Designing an antibody Fv against S-adenosylmethionine decarboxylase proenzyme

Target sequence: MEYSTFGRHVAVDTWGVEFELLNDAQFLEAQLVEAAEACGATVMSVQSKQFEPQGATVLVLLSESHLSIHTYPERGFAAIDCYTCGETVDPQLAIDYLVSVLKPKKTYAKKLIRGLGELQVESPKCKLAELV

Starting Fv: VH: QVQLVQSGAEMKKPGASVKVSCKASGYNFLLGRLHWVRQAPGQGLEWMGWIIVVIDVTNYAQKFQDWVTMTRDTSINTAYMELRLRSDDTAVYYCARWVYISGQKVIGDWGQGTLVTVSS VL: DIQMTQSPSFLSASVGDRVTITCRASQGIGNELAWYQQKPGKAPKLLIYAASNLLRGVPSRFGGSGSGTEFTLTISSLQPEDFATYYCQQADRRPSTFGPGTKVEIK

The predicted pose of the binder on its target:
Amino acid sequence: MEYSTFGRHVAVDTWGVEFELLNDAQFLEAQLVEAAEACGATVMSVQSKQFEPQGATVLVLLSESHLSIHTYPERGFAAIDCYTCGETVDPQLAIDYLVSVLKPKKTYAKKLIRGLGELQVESPKCKLAELV
Amino acid sequence: QVQLVQSGAEMKKPGASVKVSCKASGYNFLLGRLHWVRQAPGQGLEWMGWIIVVIDVTNYAQKFQDWVTMTRDTSINTAYMELRLRSDDTAVYYCARWVYISGQKVIGDWGQGTLVTVSS
Amino acid sequence: DIQMTQSPSFLSASVGDRVTITCRASQGIGNELAWYQQKPGKAPKLLIYAASNLLRGVPSRFGGSGSGTEFTLTISSLQPEDFATYYCQQADRRPSTFGPGTKVEIK
Repeated sequence: MEYSTFGRHVAVDTWGVEFELLNDAQFLEAQLVEAAEACGATVMSVQSKQFEPQGATVLVLLSESHLSIHTYPERGFAAIDCYTCGETVDPQLAIDYLVSVLKPKKTYAKKLIRGLGELQVESPKCKLAELV
Repeated sequence: QVQLVQSGAEMKKPGASVKVSCKASGYNFLLGRLHWVRQAPGQGLEWMGWIIVVIDVTNYAQKFQDWVTMTRDTSINTAYMELRLRSDDTAVYYCARWVYISGQKVIGDWGQGTLVTVSS
Repeated sequence: DIQMTQSPSFLSASVGDRVTITCRASQGIGNELAWYQQKPGKAPKLLIYAASNLLRGVPSRFGGSGSGTEFTLTISSLQPEDFATYYCQQADRRPSTFGPGTKVEIK
């Protein structure tokens, strides 16, 4: 790798997720840690918060950058993002894991290529068509 | 309650393969990972690798990379470890369930073990 | 790879004795260390996670301490049912590795 600043950043909105999954910070923390493991990232620390009356936020610090989720259980909605630097860890695998576990009815995703000048947006692979 | 029930003992010759099964019950099999750990007679525990069940992603210890294969069948909640055997692979082979407790990843539930004896 | 070592390899002690087992990691692992008990013919059983947290149901005579590279398991008053081999494990850095074990025999 010749650029030390290269990274991949996937942002995903998930809709139609079951309320009970999105309102459980301990469950979400466990799943984000597993997602990081699935993409080969190294977890350095985790911070989570269960909000009142509902909702959760989980932030996972990776040696390769981060993975996070913010949930709105009353809307069946979660915002997920994973940013990893370098070429060896692909954040898409972390996203694939979380989508498989949360089973949303709809997802919307964009992938940013970072650290090469102007931000480049790529279309994510169509993983849902492959899973059906 | 959580149970990991493994297949029975096997006797094999060097060069043969063995496939040990681990049937899970009492939890959602798709969540988390299963580990495989072995123990030679009179020896300590040796981690072989893990599989993340829901997306079929594996990670093997370097020592086992070229001769172990870990798979699963989610329709029957069963994980498998297949090993191409050498003369010093006699051991008890365990499957174990990863458990996330208070911010830590630990192996909390173990199968009963499967003795694989390799004799020439 | 993170190598785990334990000392002693073997110890013999009387009922009621205080027993201390040491585990060392070749690199810092914070508090990401677990202790397991294994009795003859049985699968290992988790005792302690995060270096010092006792799993629910484990007798209070067991205790763990340490961080970084050096950790201890202590049994404050050894009981006959504590005859076993004890293993430490670091679980967070790939590959996950176990210590070689400490066999405890009761006189």

The site on the target, S-adenosylmethionine decarboxylase proenzyme, is mostly helical. One stretch presents the acidic Glu29, Glu34 and Glu37 among the small nonpolar Ala30, Val33 and Ala38, while another supplies Tyr97, Ser100 and Val101. Alongside lie a loop carrying Gly40 and Thr42 and a strand carrying Met44 and Val46.

Binder residues are marked VH or VL and numbered sequentially along each chain, and unmarked residues belong to the target. All structures and outcomes here are computed, not measured.

The first mutant is VH Tyr100→Met/Lys105→Ile, and next to the starting design it is predicted to bind far worse. In CDR-H3, VH Tyr100 hydrogen-bonds to Glu29 and rests against Ala30 and Val33, while VH Lys105 touches Val33 and forms a salt bridge with Glu37. The mutant has no reliable pose. Neither replacement can make those polar interactions, a plausible cost, but their effects cannot be separated.

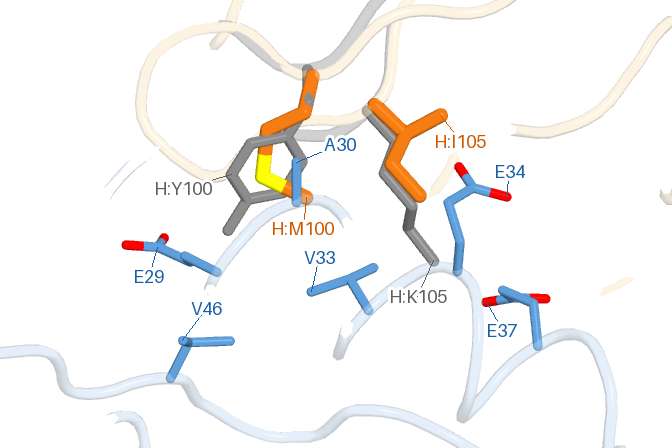
VH Tyr100→Met/Lys105→Ile near Glu29, Val33 and Glu37, with old side chains gray, new ones orange and target residues blue. In every panel, a dashed line is a polar contact in that particular model; the text counts only contacts that most of the models share.

The binder with VH Tyr100→Asp/Gly103→Arg and VL Asp92→Val is predicted to underperform the starting design badly. Originally VH Gly103 only grazes Glu29, and VL Asp92 has no stable contact. The mutant cannot be placed with confidence, but trading the tyrosine ring for a carboxylate beside Glu29 would be expected to lose packing and add repulsion.

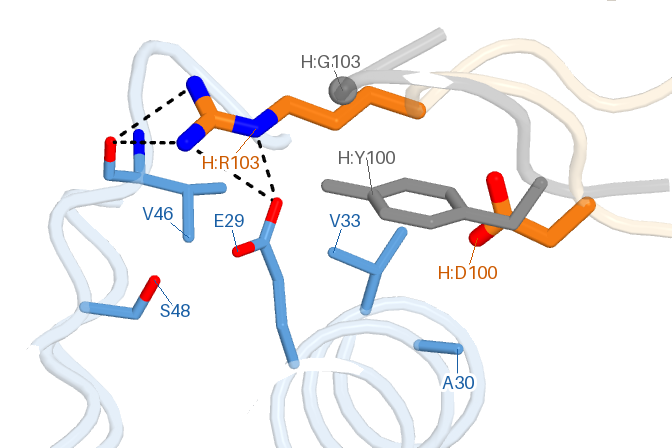
VH Tyr100→Asp/Gly103→Arg near Glu29, Ala30 and Val33.

Next is VH Val54→Trp/Trp98→Tyr/Lys105→Ile, predicted to be far looser than the starting design. There, VH Val54 in CDR-H2 sits against Tyr97, VH Trp98 brushes Ala30 and Glu34, and VH Lys105 pairs with Glu37. No dependable pose emerges, so crowding by the new indole and loss of the salt bridge are only possible explanations.

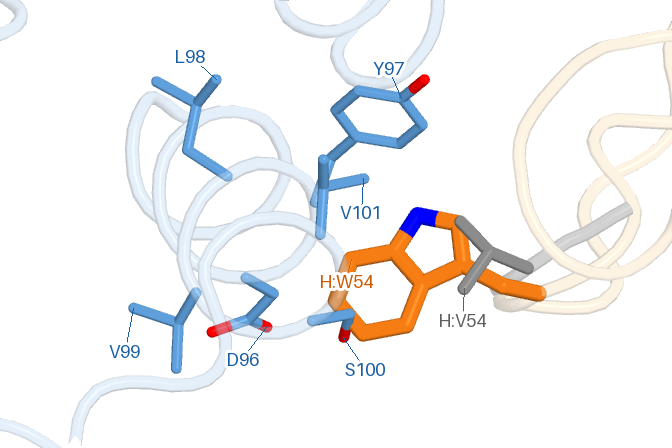
VH Val54→Trp, overlaid on the earlier design's pose, near Tyr97, Ser100 and Val101.

With VH Arg33→Ala/Trp98→Tyr, the modelled hold on the target is about the same. VH Arg33 in CDR-H1 gives up salt bridges to Glu34 and Glu37, and both new side chains barely reach Glu34. Meanwhile VH Lys105 gains a salt bridge to Glu34, the VH Gly32 backbone hydrogen-bonds to Tyr97, and VH Val54 meets Ser100, which may compensate. The starting design is kept.

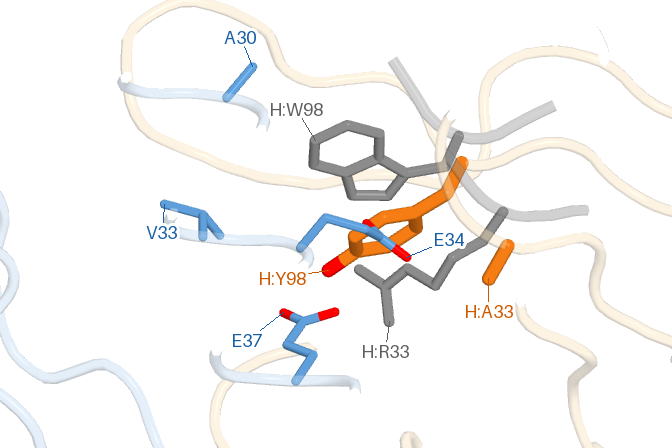
VH Arg33→Ala/Trp98→Tyr near Glu34 and Glu37.

According to the prediction, VH Gly32→Arg/Ile52→Arg/Ile55→Phe makes the binder far worse at holding the target. VH Ile52 and VH Ile55 lie against Tyr97, the former also covering Ala38, and VH Gly32 skims Glu34 and Tyr97. The mutant has no trustworthy pose. Long, charged arginines and a rigid ring may simply not fit this largely nonpolar patch.

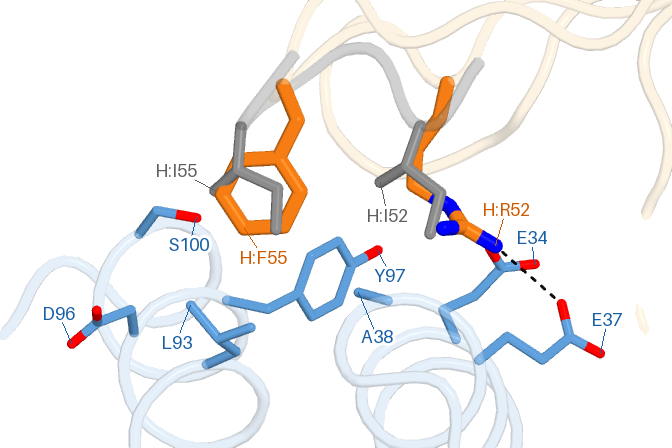
VH Ile52→Arg/Ile55→Phe near Ala38 and Tyr97.

In the modelled complex, the mutant with VH Gly103→Lys and VL Asp92→Phe binds more favorably than the starting design. The lysine forms a salt bridge with Glu29, which glycine hardly reaches, and VH Val54 gains contact with Ser100. VL position 92 has no lasting contact before or after. The salt bridge is the likeliest reason, though removing a negative charge may also help against an acidic site. Both mutations carry forward.

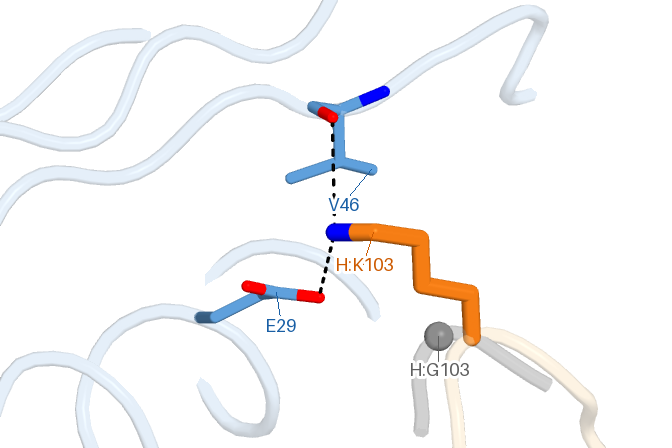
VH Gly103→Lys near Glu29 and Val46.

Next to the best design so far, the mutant with VH Gly32→Ser/Trp98→Lys and VL Arg94→Pro is predicted to bind worse. VH Lys98 gains salt bridges to Glu34 and Glu37, while VH Ser32 makes no steady contact. In CDR-L3, proline removes the interactions VL Arg94 now has: a salt bridge to Glu37 and hydrogen bonds to the Gly40 and Ala41 backbone. That loss, or a stiffened loop, may outweigh the new charge pairs.

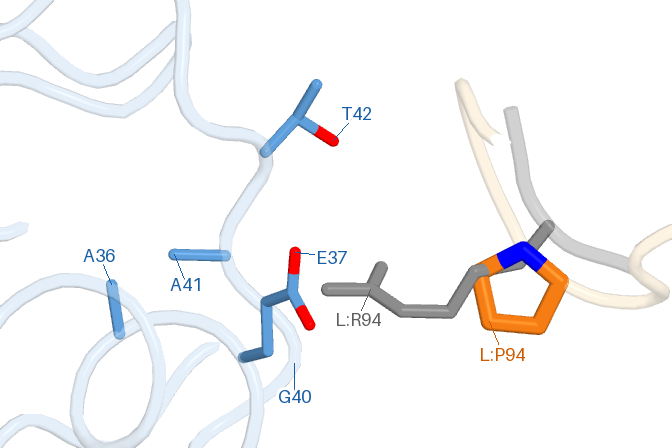
VL Arg94→Pro near Glu37, Gly40 and Ala41.

The binder with VH Val54→Tyr/Tyr100→Ile/Lys103→Tyr is predicted to fall far short of the best design so far. It has no convincing pose. The mutations remove the side chains that hydrogen-bond and pair with Glu29, and put a large ring where valine fits against Tyr97 and Ser100. Either change could be costly.

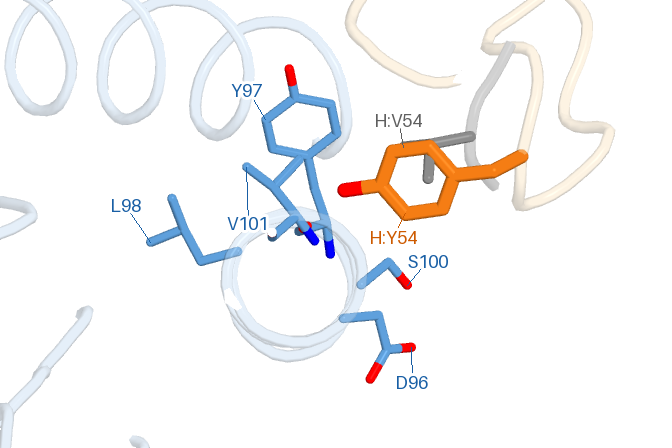
VH Val54→Tyr, overlaid on the earlier design's pose, near Tyr97 and Ser100.

Then comes VH Val57→Leu/Lys105→Thr with VL Ser96→Tyr, predicted to be tighter than the best design so far. The longer VH Leu57 settles onto Ala38, which valine only brushes. VH Thr105 loses the salt bridge to Glu37, but VL Tyr96 and VH Trp50 now hydrogen-bond to that glutamate and lie against it. VL Phe92 reaches Thr42, while VL Arg94 lets go of Gly40 and Ala41. Enclosing Glu37 in aromatic donors may suit it better than a flexible lysine does. All three mutations are kept.

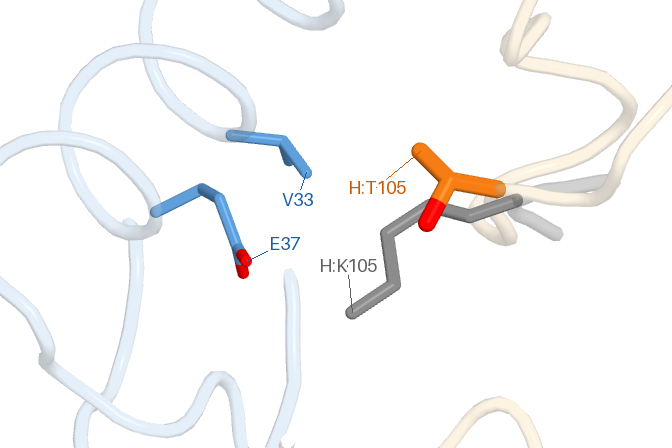
VH Lys105→Thr near Val33 and Glu37.

With VH Ile55→Ser and VL Phe92→Tyr, the modelled hold is far looser. The serine loses Tyr97 and only grazes Ala38, and the tyrosine loses Thr42. VH Trp50 also leaves Glu37, and VL Arg94 loses a hydrogen bond to that residue's backbone. Making these nonpolar contacts more polar appears to unsettle the wider interface.

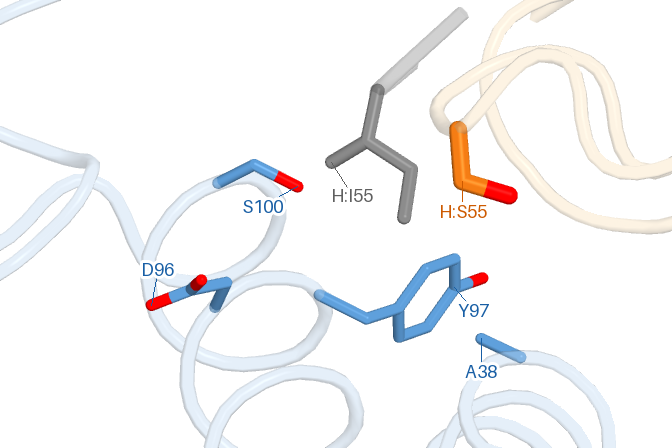
VH Ile55→Ser near Ala38 and Tyr97.

According to the prediction, VH Leu31→Asn with VL Arg93→Tyr makes the binder much worse at holding the target. VH Leu31 rests on Val101, whereas asparagine barely reaches Val101 or Phe27. VL position 93 skims Thr42 either way. Glu37 also loses its hydrogen bond from VH Trp50 and its packing with VL Tyr96. An amide is probably a poor partner for this greasy spot, and the lost positive charge may matter too.

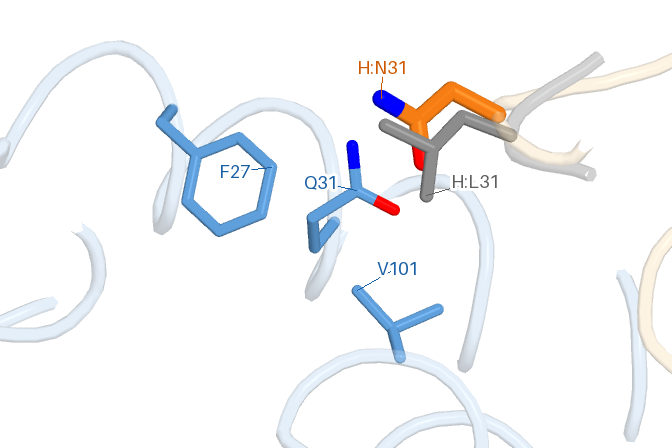
VH Leu31→Asn near Phe27 and Val101.

In the modelled complex, the mutant with VH Arg33→Thr/Val54→Ile and VL Gly30→Leu binds more favorably than the best design so far. VH Thr33 replaces the arginine's salt bridges with a hydrogen bond to Glu34. VH Trp98, perhaps given room, now hydrogen-bonds to Glu34 and lies against Glu37. VH Ile54 keeps Tyr97 and Ser100 and adds Val101, VL Leu30 brings CDR-L1 onto Met44, and VH Lys103 gains Val46. The benefit may be shared among the three mutations, and all carry forward.

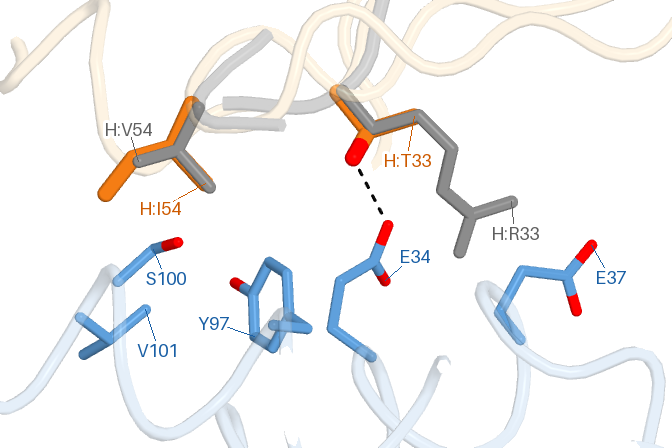
VH Arg33→Thr/Val54→Ile near Glu34, Glu37, Tyr97 and Val101.

Next to the best design so far, VH Trp98→Lys/Tyr100→Ile is predicted to bind worse. The lysine again pairs with Glu34 and Glu37, replacing the tryptophan's contacts, and VH Ile52 gains contact with Glu37. But VH Ile100 keeps only Ala30, losing Glu29 and Val33. The added salt bridges apparently do not make up for the lost rings, perhaps because burying charges means stripping away their water.

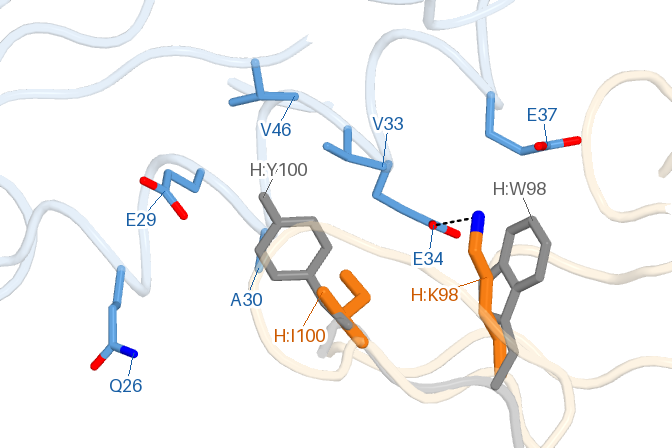
VH Trp98→Lys/Tyr100→Ile near Glu29, Ala30, Glu34 and Glu37.

The binder with VH Leu31→Trp and VL Tyr96→Val is predicted to underperform the best design so far. The tryptophan keeps Val101 and adds Leu21 and Phe27, and VL Arg93 gains contact with Thr42. However, valine makes none of the tyrosine's contacts with Glu37, which also loses VH Trp50 and its salt bridge to VL Arg94. That disruption probably costs more than the extra packing returns.

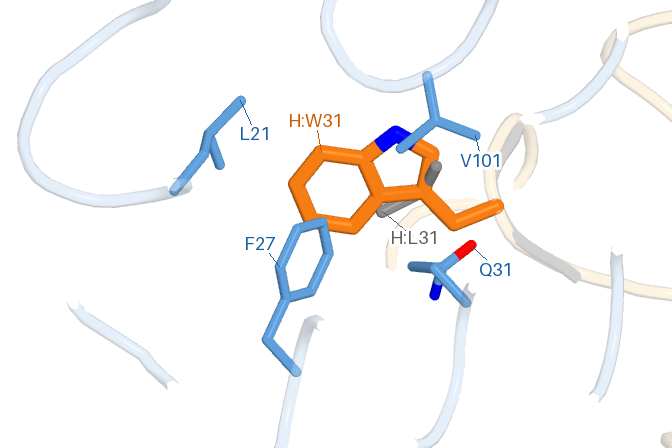
VH Leu31→Trp near Leu21, Phe27 and Val101.

Next is VH Leu31→Ala/Leu57→Phe with VL Leu30→Ile, predicted to be far looser than the best design so far. These leucines cover Val101, Ala38 and Met44, respectively, and the mutant cannot be placed reliably. Every replacement is still nonpolar, which suggests that size and shape matter, though the responsible position is unknown.

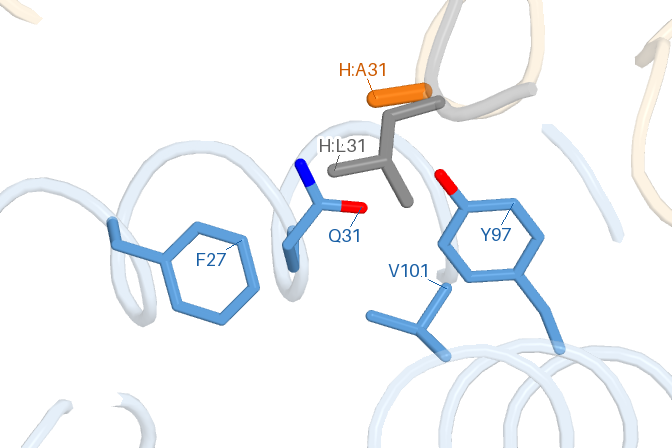
VH Leu31→Ala near Phe27, Tyr97 and Val101.

With VH Ile55→Phe and VL Arg94→Thr, the modelled hold is far looser. VH Ile55 lies on Tyr97, and VL Arg94 engages both the side chain and backbone of Glu37. There is no credible pose to inspect, but threonine cannot form the salt bridge, and phenylalanine may fit poorly against Tyr97.

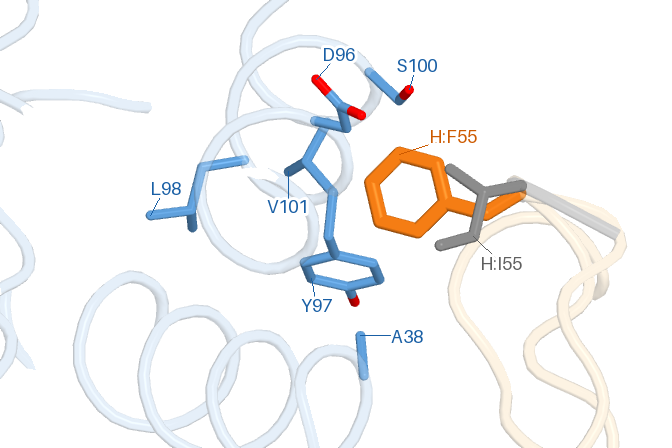
VH Ile55→Phe, overlaid on the earlier design's pose, near Ala38 and Tyr97.

The best design overall carries VH Arg33→Thr/Val54→Ile/Val57→Leu/Gly103→Lys/Lys105→Thr and VL Gly30→Leu/Asp92→Phe/Ser96→Tyr. It is predicted to bind far better than the start, with a confidently modelled interface.

Its sequence: VH: QVQLVQSGAEMKKPGASVKVSCKASGYNFLLGTLHWVRQAPGQGLEWMGWIIVIIDLTNYAQKFQDWVTMTRDTSINTAYMELRLRSDDTAVYYCARWVYISKQTVIGDWGQGTLVTVSS VL: DIQMTQSPSFLSASVGDRVTITCRASQGILNELAWYQQKPGKAPKLLIYAASNLLRGVPSRFGGSGSGTEFTLTISSLQPEDFATYYCQQAFRRPYTFGPGTKVEIK

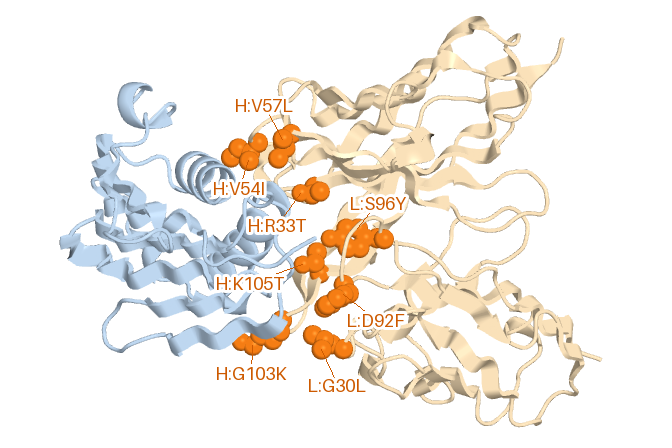
The whole final complex, with the target pale blue, the binder pale orange and side chains that differ from the start as orange spheres.

Since every mutant combines mutations, the preferences at single positions are inferences. On the acidic helix, the predictions favor side chains that pack as well as donate hydrogen bonds. VH Tyr100 and VH Lys103 serve Glu29, VH Trp98 joins the small VH Thr33 at Glu34, and VH Trp50, VL Tyr96 and VL Arg94 surround Glu37. Positive charge is useful only in places, as the salt bridges of VH Arg33 and VH Lys105 can go when other contacts take over.

Around those acids, the predictions favor medium-sized aliphatic residues: leucine at VH 31 for Val101, isoleucines at VH 52, 54 and 55 for Tyr97, leucine at VH 57 for Ala38, and leucine at VL 30 for Met44. VL Phe92 adds a ring against Thr42 and Met44.

They disfavor combinations that replace VH Leu31, VH Ile55, VH Tyr100, VL Arg94 or VL Tyr96, put an aromatic ring at VH 54, or trade VH Trp98 for lysine, even though that lysine makes new salt bridges.